# A Nanobody Against a PemK/MazF Family Toxin, Edit by Edit

The target is a bacterial toxin of the PemK/MazF family, from a type II toxin-antitoxin system, in which a protein antitoxin normally holds the toxin in check. The binder is a nanobody of 124 residues. Both chains are numbered sequentially from their first residue, so the binder's numbers do not follow an antibody numbering scheme. Every structure and every outcome here is computed, not measured in a laboratory.

Target sequence: MLRKTKRKIVLAPFPFDDLSSDKIRPALRLTRIIGTHRQTVLAYITSKVPPSPLTSDLILDSSHPDFALTGLKITSTLRIHLLYTIANDHILRELGELPPAFDAEVDERLRSLFELAS

Starting design: QVQLQESGGGLEQAGDSLRLSCAASGLTSDSAEMGWFRQAPGKEREFVAYIELRDNKRYYTNSVKGRFTISRDNAKNTVYLQMNSLKPEDTAVYYCARFEPRKGSNPFEFDIYWGQGTQVTVSS

Folding the sequences together gives this model.
């Protein structure tokens, strides 16, 4: 039985930009490295906090006592509905990790997004 | 607004060394990062190394750690990639990149400026 992958916050290219490497931004790595092409699934992080967050949004509040573990500098939004796959060697560096206090909230949002049984 | 000029590419034998240079000009900030990416034939561009100009922190992809070294000159507008113990797998076009922080956003959000690339070929 494999242990659950520790969720890291990484700096990586955003795949929807022209020439994929034109913008670099934070993301949450959700999976271990997968397959012979060494891919991983990331969730988008933005420095913008929407006035009406979606149910799939998770606010990483800079006032949270464990916020420093993220490596982020300001309150940010994890947009769990914006998932993308990249080759692991396109990740520039690790910034930090998801604080354990948020693990269940991420799990719940992923479960809800994919309409999986609780 | 930022122009990048690479130099130093060429043909080498496995085990040899090569040094690439990248000079940046135009509108530059002291919070920028600079680095190197490479693209082998039929593959996507991949990260190699970069340096934070403010703090001189250096970052490398795993396949080059211990063999490649990124450095900068005293003027802070030229970076170098020293490539030692070259392998045929290092054959690629090497691109210099400069990451300028985006004004009014997360300090880890950058616009990227690219050089034209320089070919490095390593024969066995």
């Amino acid at each position: 039985m494999l242990r659950k992958t520790k969720r890291k916050i990484v700096l990586a290219p955003f795949p929807f930009d022209d020439l994929s490497s034109d913008k670099i931004r934070p993301a949450l790595r959700l999976t271990r490295i997968i397959g012979t092409h060494r891919q991983t699934v990331l969730a988008y992080i933005t420095s913008k906090v929407p006035p009406s967050p979606l149910t799939s949004d998770l606010i990483l509040d800079s006032s949270h006592p464990d916020f420093a573990l993220t490596g982020l500098k300001i309150t940010s939004t994890l947009r769990i509905h914006l998932l993308y796959t990249i080759a692991n060697d396109h990740i520039l560096r690790e910034l930090g990790e998801l604080p354990p206090a948020f693990d269940a909230e991420v799990d719940e949002r992923l479960r809800s997004l994919f309409e999986l049984a609780s | 607004q930022v122009q990048l000029q690479e130099s130093g590419g060429g043909l080498e034998q496995a085990g040899d060394s090569l040094r690439l240079s990248c000079a940046a000009s135009g509108l530059t900030s002291d919070s920028a990062e600079m680095g190197w990416f490479r693209q082998a034939p039929g593959k996507e561009r991949e990260f190699v190394a970069y340096i934070e100009l403010r703090d001189n922190k250096r970052y490398y992809t795993n396949s080059v750690k211990g063999r490649f070294t990124i450095s900068r000159d005293n003027a802070k507008n030229t970076v170098y990639l020293q490539m030692n113990s070259l392998k045929p797998e290092d054959t690629a076009v090497y691109y210099c990149a400069r990451f300028e922080p985006r004004k009014g956003s997360n300090p880890f959000e950058f616009d990227i400026y690219w050089g034209q690339g320089t070919q490095v070929t390593v024969s066995s």

In its modelled pose, the starting nanobody sits mostly on strands of the toxin, with its third loop (CDR3) doing much of the work. The backbones of the binder's Phe110 and Ile112 hydrogen-bond with the backbones of the target's Ile24 and Asp22. Nearby, the binder's Glu109 forms a salt bridge with the target's Arg25, and Phe108 packs against Lys73, Arg93 and Leu95.

A second cluster surrounds the target's Arg93. The binder's Glu33 and Glu52 form salt bridges with it, while Tyr50 and Tyr59 pack against it. Framework residues Glu44, Arg45 and Phe47 reach the target's His90 and Leu92. Two pairs of like charges also lie close together: the binder's Arg102 near Lys23, and its Glu46 near Asp89.

Each candidate below is built on the best design so far, called the parent. Try to guess each outcome before reading on.

## 1. N106S with E109A

Both edits fall in CDR3. In the parent, Asn106 makes only light contact with the target's Pro26, Ser47, Leu72, Ile74 and Ser76. Glu109 packs against Arg25 and Pro26 and forms a salt bridge with Arg25.

For the N106S and E109A variant, predicted binding to the target probably deteriorates, and by a large margin. The parent stays. The model no longer places the binder dependably, so there are no new contacts to read. Alanine cannot pair with Arg25, which may be part of the reason, but the two edits are not separated here.

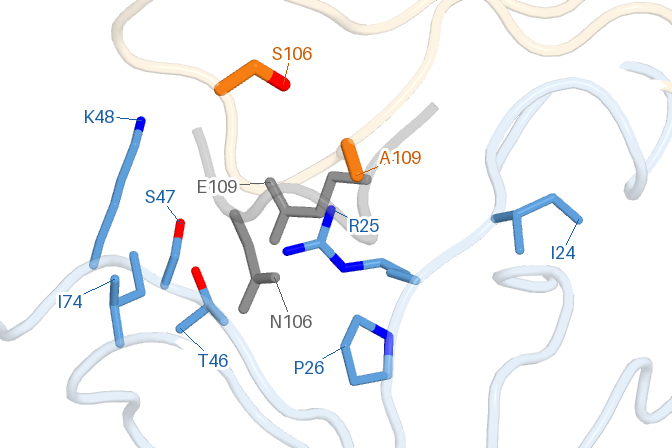
Close-up of N106S and E109A laid onto the earlier design's pose, with target residues including Arg25, Pro26 and Ser47; the old side chains are gray, the new ones orange and the target's residues blue. Each close-up shows one of several predicted models, with close polar atoms joined by dashes; the description keeps to bonds found in a majority of the models.

## 2. E52G

Glu52 sits in CDR2, where its negative charge forms a salt bridge with the target's Arg93. The edit replaces it with glycine, which has no side chain beyond a hydrogen.

Swapped into the parent, the E52G change is predicted to impair binding to the target severely. The parent is kept. No trustworthy pose emerges for the variant. The likely reason is the loss of the negative charge that answers Arg93.

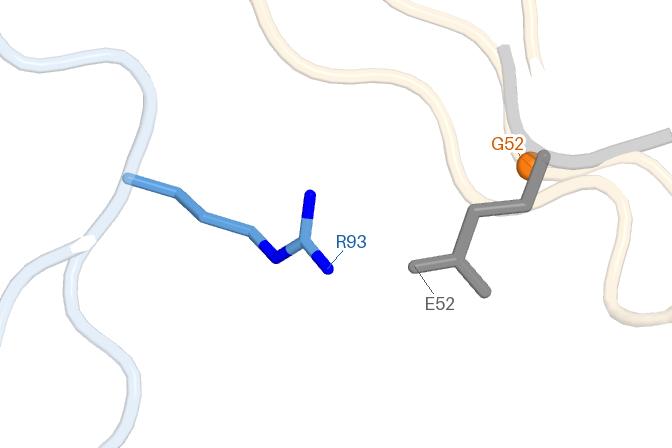
Close-up of E52G laid onto the earlier design's pose, with the target's Arg93.

## 3. R102E

Arg102 is a CDR3 residue lying near the target's Lys23, so two positive charges face each other. The edit reverses the binder's charge at this point.

R102E is predicted to be highly favorable for binding, and the edited design becomes the new parent. Glu102 now forms salt bridges with the target's Lys23 and Arg25. Elsewhere, the binder's Glu46 and Phe47 pack against His90, and Thr61 hydrogen-bonds to the backbone of Asp89, while Glu33 loses its salt bridge with Arg93. The probable reason is simple electrostatics: a repulsion becomes an attraction.

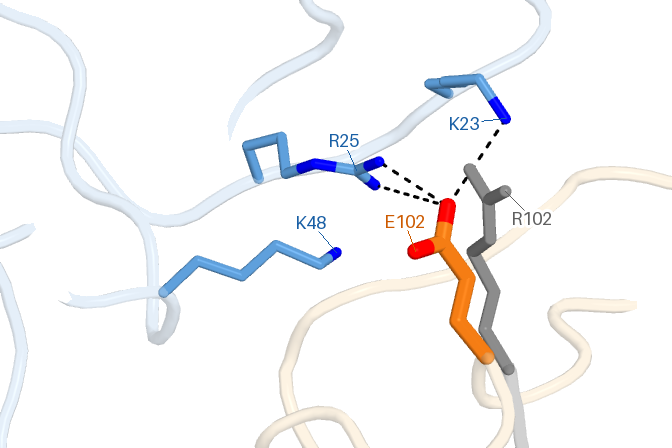
Close-up of R102E, with the target's Lys23, Arg25 and Lys48.

## 4. Y59E with N106S

Tyr59, in CDR2, packs against the target's Arg93 and hydrogen-bonds to it. Asn106, in CDR3, packs against Ser47 and Ile74, and its backbone hydrogen-bonds to Ser47. The candidate changes both.

Introduce Y59E and N106S and what you get is a predicted decline in binding, so the parent holds its place. Glu59 finds no lasting partner on the target, although Ser106 still hydrogen-bonds to Ser47. The whole pose shifts: Glu33 regains its salt bridge with Arg93, but Phe47 gives up both His90 and Leu92. A negative charge might have been expected to suit Arg93, yet in this pose Glu59 does not reach it. The pair cannot be untangled.

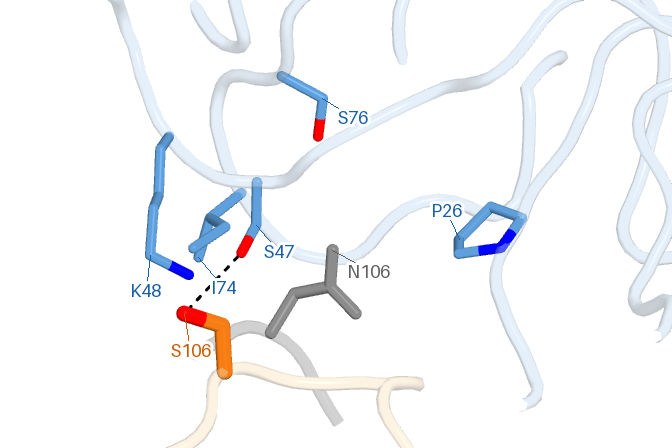
Close-up of the N106S edit, with target residues including Ser47, Ile74 and Ser76.

## 5. F108W

Phe108, in CDR3, packs against the target's Lys73 and Leu95. Tryptophan is also aromatic, but larger.

For the F108W variant, binding to the target probably deteriorates, according to the model. The parent remains. Trp108 actually touches more of the target: it packs against Leu11, Pro26, Leu72, Lys73 and Leu95, and hydrogen-bonds to the backbone of Gly71. These contacts do not explain the lower ranking. The useful lesson is that a longer list of contacts need not mean a better predicted binder.

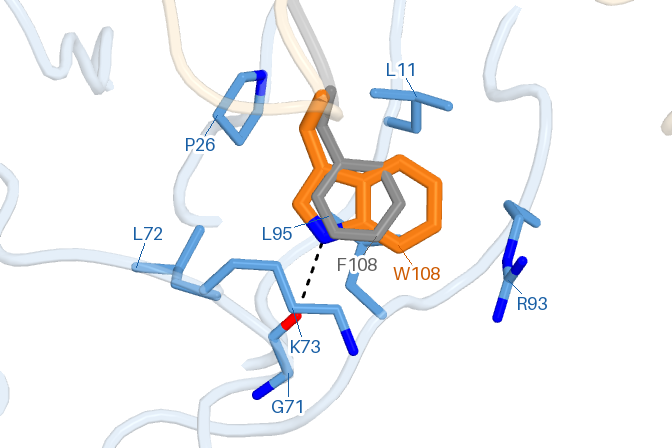
Close-up of F108W, with target residues including Leu11, Gly71, Lys73 and Leu95.

## 6. S105A, P107K and F110G

Three CDR3 residues change together. Ser105 only grazes the target's Ser47 and Lys48, and Pro107 packs against Lys73. Phe110 packs against Ile24, shares a backbone-to-backbone hydrogen bond with it, and makes another from its own backbone to Arg25.

Swapped into the parent, the S105A, P107K and F110G changes are predicted to impair binding to the target badly. The parent is retained, and the variant's pose cannot be relied on. The set puts a positive lysine where Pro107 met the target's Lys73, and removes the aromatic ring at 110. Either could plausibly hurt, but the trial cannot say which does.

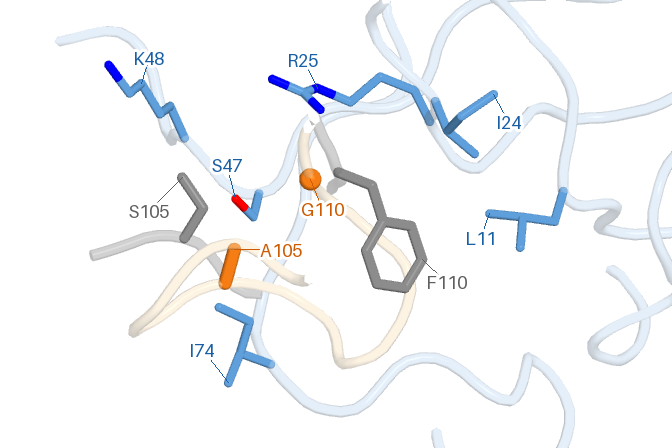
Close-up of the S105A and F110G edits, with target residues including Ile24, Arg25 and Ser47.

## 7. Y50A

Tyr50 belongs to CDR2 and packs against the target's Leu92. Alanine cuts the side chain back to a single methyl group.

Y50A is predicted to be roughly neutral for binding, and the parent is not replaced. Ala50 makes no steady contact with the target. Around it, contacts are exchanged: Glu33 pairs with Arg93, Glu44 packs against His90 and the backbone of Arg45 hydrogen-bonds to His90, while Glu46 and Phe47 leave His90 and Thr61 loses its bond to Asp89. The gains may offset the losses.

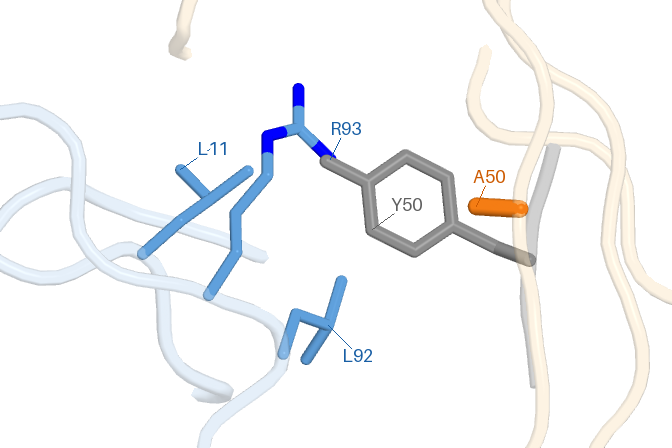
Close-up of Y50A, with the target's Leu11, Leu92 and Arg93.

## 8. F108I

This candidate returns to Phe108 and its packing against the target's Lys73 and Leu95. Isoleucine is smaller and not aromatic, but still hydrophobic.

Introduce F108I and what you get is, by prediction, no clear shift in binding. The parent stays as it is. Ile108 packs against Pro26 and Leu95, giving up Lys73. Glu33 gains a salt bridge with Arg93, while Glu46, Phe47 and Thr61 lose their contacts with His90 and Asp89. Hydrophobic character seems to be enough at this spot, with no strict need for an aromatic ring.

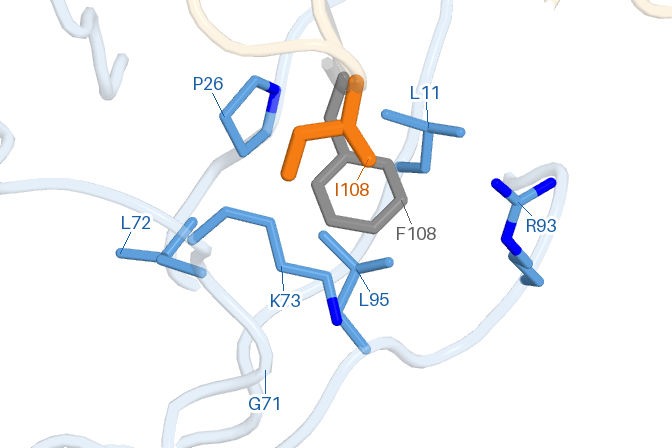
Close-up of F108I, with target residues including Pro26, Lys73 and Leu95.

## 9. F99R

Phe99 lies in CDR3 and packs against two hydrophobic target residues, Ile24 and Leu92. The edit brings in a long, positively charged side chain.

For the F99R variant, predicted binding to the target probably deteriorates sharply. The parent is unchanged. The model finds no placement it can stand behind. Arginine is a poor match for the hydrophobic pair that Phe99 covers, which is the likely reason.

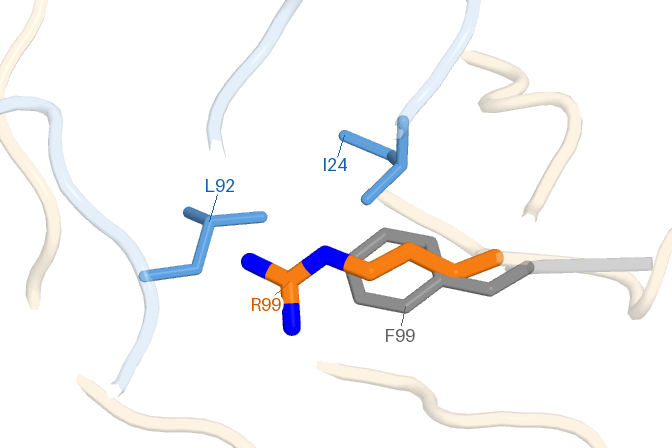
Close-up of F99R, with the target's Ile24 and Leu92.

## 10. Y50Q, Y59L and F110I

Two CDR2 tyrosines and one CDR3 phenylalanine change at once. Tyr50 packs against the target's Leu92, and Tyr59 packs against Arg93 and hydrogen-bonds to it. Phe110 packs against Ile24, and its backbone bonds with Ile24 and Arg25.

Swapped into the parent, the Y50Q, Y59L and F110I changes are predicted to impair binding to the target heavily. The parent carries on, and the variant's pose is too uncertain to interpret. All three aromatic rings disappear, and leucine cannot replace the hydrogen bond Tyr59 gives Arg93. How much each edit contributes is unknown.

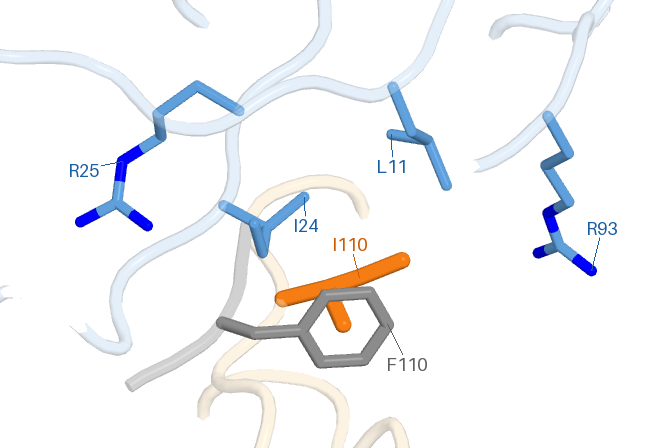
Close-up of the F110I edit, with the target's Leu11, Ile24, Arg25 and Arg93.

## 11. F110Y with I112V

Both residues lie on the CDR3 stretch that runs beside the target's strand. Phe110 packs against Ile24 and bonds through its backbone to Ile24 and Arg25. Ile112 shares a backbone-to-backbone hydrogen bond with Asp22 and packs against Asp22, Lys23 and Ile24.

F110Y with I112V is predicted to be favorable for binding, and the double edit is carried forward as the new parent. Tyr110 keeps every contact of Phe110 and adds packing against Leu11. Val112 keeps all the contacts of Ile112. The modest changes in shape probably preserve the strand pairing, but neither edit can claim the gain alone.

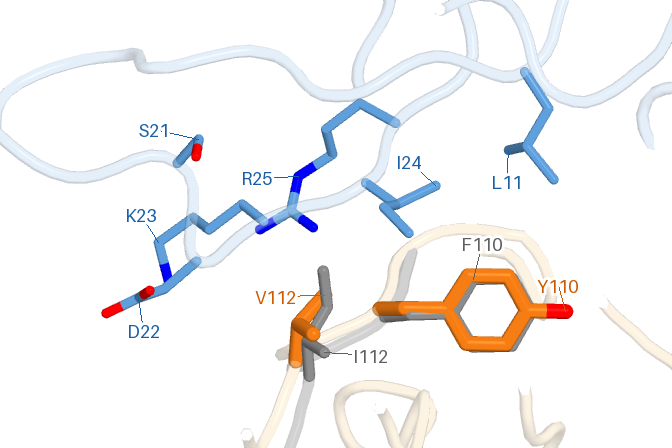
Close-up of F110Y and I112V, with target residues including Leu11, Asp22, Lys23 and Ile24.

## 12. Y50R

Tyr50 in CDR2 now packs against both Leu92 and Arg93 of the target. The edit puts an arginine there.

Introduce Y50R and what you get is a steep predicted decline in binding. The parent stands. No reliable pose is available for Arg50. Alanine at this position is tolerated, so losing the ring is unlikely to be the main problem; a positive charge placed near the target's Arg93 is the likelier one.

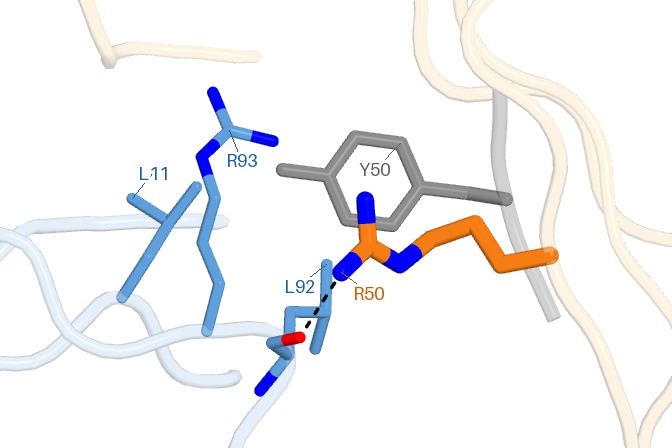
Close-up of Y50R, with the target's Leu11, Leu92 and Arg93.

## 13. F99V with V112Y

Phe99 packs against the target's Ile24 and Leu92. Val112 pairs backbone-to-backbone with Asp22 and packs against Asp22, Lys23 and Ile24. One edit shrinks a CDR3 side chain, and the other enlarges one.

For the F99V and V112Y variant, binding to the target probably deteriorates greatly in the model's estimate. The parent is kept, and confidence in the pose is lost. Tyrosine may be too bulky for the place valine fills, but the simultaneous loss of Phe99 leaves that open.

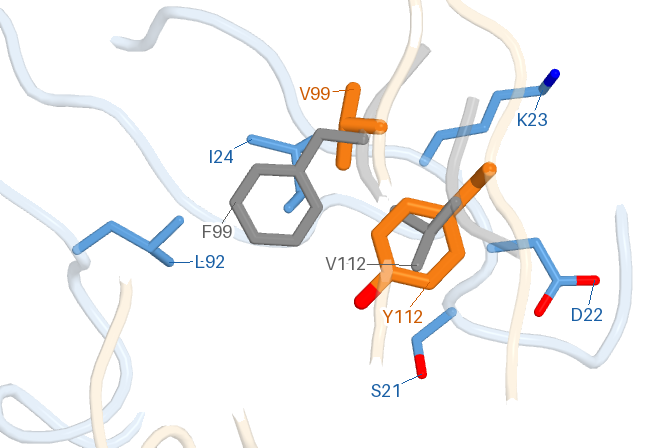
Close-up of F99V and V112Y laid onto the earlier design's pose, with target residues including Asp22, Ile24 and Leu92.

## 14. V112N

Val112 is edited alone this time, with the same contacts to the target's Asp22, Lys23 and Ile24. Asparagine is similar in size but polar.

Swapped into the parent, the V112N change is predicted to impair binding to the target strongly. The parent survives, and the model cannot settle the variant on the toxin. Since the sizes are close, the likely reason is the swap of a hydrophobic side chain for a polar one.

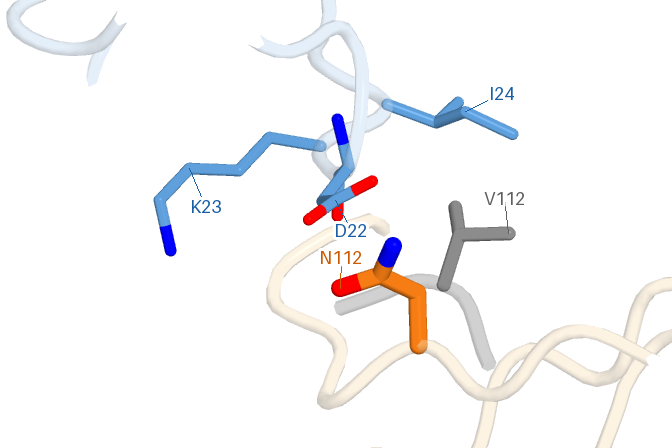
Close-up of V112N laid onto the earlier design's pose, with the target's Asp22, Lys23 and Ile24.

## 15. Y59F with P107I

Tyr59 in CDR2 packs against the target's Arg93, and Pro107 in CDR3 packs against Lys73. Phenylalanine differs from tyrosine only by lacking the hydroxyl group, while isoleucine replaces proline's rigid ring with a flexible chain.

Y59F with P107I is predicted to be very unfavorable for binding. The parent remains in place, and the variant has no pose worth reading. Both replacements are hydrophobic, so lost greasiness is not an obvious cause. The contacts do not show which edit matters.

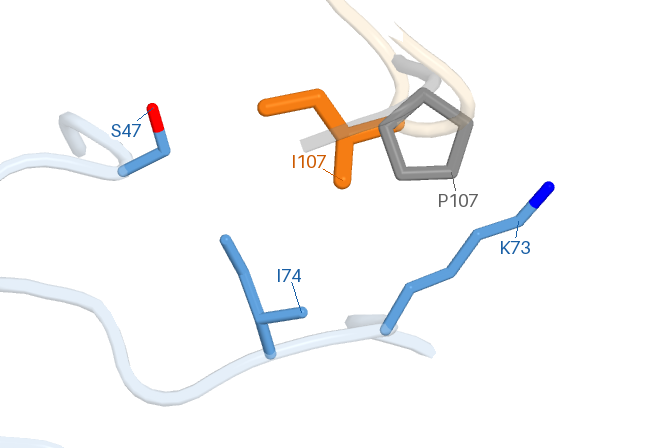
Close-up of the P107I edit, with the target's Ser47, Lys73 and Ile74.

## 16. S105L with Y110N

Ser105 brushes against the target's Ser47 and Lys48. Tyr110 packs against Leu11 and Ile24, with backbone hydrogen bonds to Ile24 and Arg25. The candidate makes the first residue hydrophobic and the second small and polar.

Introduce S105L and Y110N and what you get is a large predicted decline in binding. The parent is not displaced, and the binder's position becomes unclear. Asparagine lacks the aromatic ring that packs against Leu11 and Ile24, a plausible cause, though S105L may share the blame.

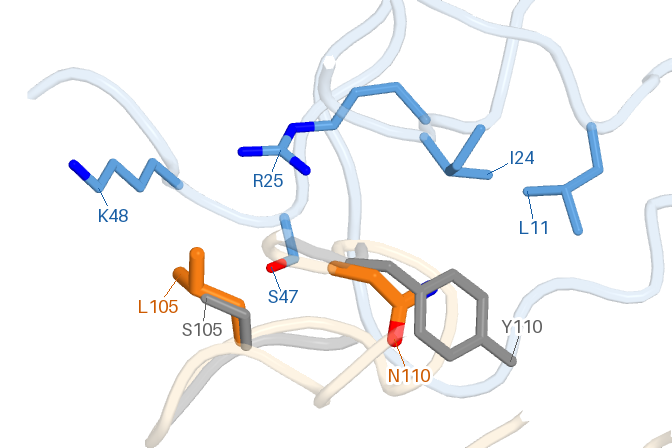
Close-up of S105L and Y110N, with target residues including Leu11, Ile24, Ser47 and Lys48.

## 17. E109I

Glu109, in CDR3, packs against the target's Arg25 and Ser47 and hydrogen-bonds to Ser47, including its backbone. Isoleucine keeps some bulk but has neither charge nor polarity.

For the E109I variant, predicted binding to the target probably deteriorates by a wide margin. The parent holds, as the model offers no firm pose. Isoleucine can neither hydrogen-bond to Ser47 through its side chain nor balance the charge of Arg25, which likely accounts for the drop.

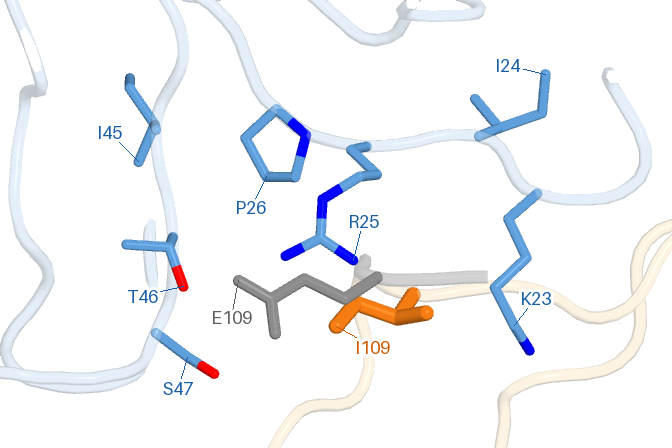
Close-up of E109I, with target residues including Arg25, Pro26, Thr46 and Ser47.

## 18. E33A, M34I and F99L

Glu33 and Met34, in CDR1, have no steady contact with the target in the parent. Phe99, in CDR3, packs against Ile24 and Leu92.

Swapped into the parent, the E33A, M34I and F99L changes are predicted to boost binding to the target, and all three are carried forward. Ala33 and Ile34 still make no steady contact. Leu99 keeps Ile24 but drops Leu92. Elsewhere in CDR3, Ser105 gains a hydrogen bond to Ser47, and the side chain of Asn106 bonds to the backbones of Lys73 and Ile74, while Glu102 loses its salt bridge with Lys23. The new polar contacts may help, but the credit cannot be divided among the edits.

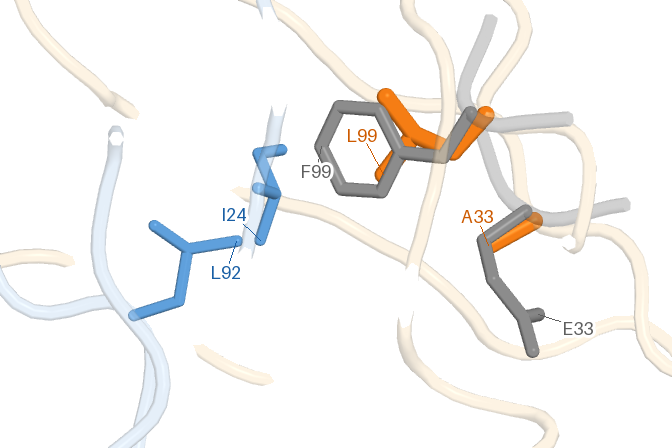
Close-up of the E33A and F99L edits, with the target's Ile24 and Leu92.

## The best design

The design from the last candidate is the overall best, predicted to be far better than the start. It carries E33A, M34I, F99L, R102E, F110Y and I112V.

Final design: QVQLQESGGGLEQAGDSLRLSCAASGLTSDSAAIGWFRQAPGKEREFVAYIELRDNKRYYTNSVKGRFTISRDNAKNTVYLQMNSLKPEDTAVYYCARLEPEKGSNPFEYDVYWGQGTQVTVSS

Its predicted interface is confident. Glu102 forms salt bridges with the target's Arg25 and Lys48, Glu109 with Arg25, Asp111 with Lys23 and Arg25, and Glu52 with Arg93. Tyr110 and Val112 keep their backbone pairing with Ile24 and Asp22.

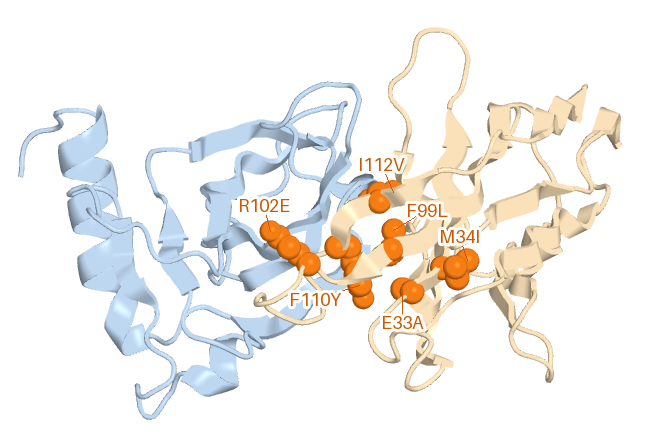
The whole final complex, with the target in pale blue, the binder in pale orange and the side chains that differ from the start as orange spheres.

## What this target wants from a binder

The predictions favor negative charge opposite the toxin's positive patches. Position 102 gives the clearest gain, with glutamate near Lys23, Arg25 and Lys48. Glu109 near Arg25 and Glu52 near Arg93 each look costly to lose, even in single edits. Charge helps only where it reaches a partner, as Glu59 shows.

Along the toxin's strand at Asp22 to Ile24, the predictions favor an aromatic residue at 110 and a compact hydrophobic one at 112. Asparagine at 112 fails by itself; the evidence at 110 comes only from combined edits. Position 99 should stay hydrophobic: leucine appears in the best design and arginine fares badly, while valine was tried only alongside another edit.

Position 108 accepts phenylalanine or isoleucine, but tryptophan is predicted to be worse. Position 50 tolerates alanine but not arginine. Tyr59, Ser105, Asn106 and Pro107 are best left alone for now, since every candidate that changes them ranks lower, though always in company with other edits. Above all, avoid positive charge near Arg93 and polar side chains where the binder covers Ile24.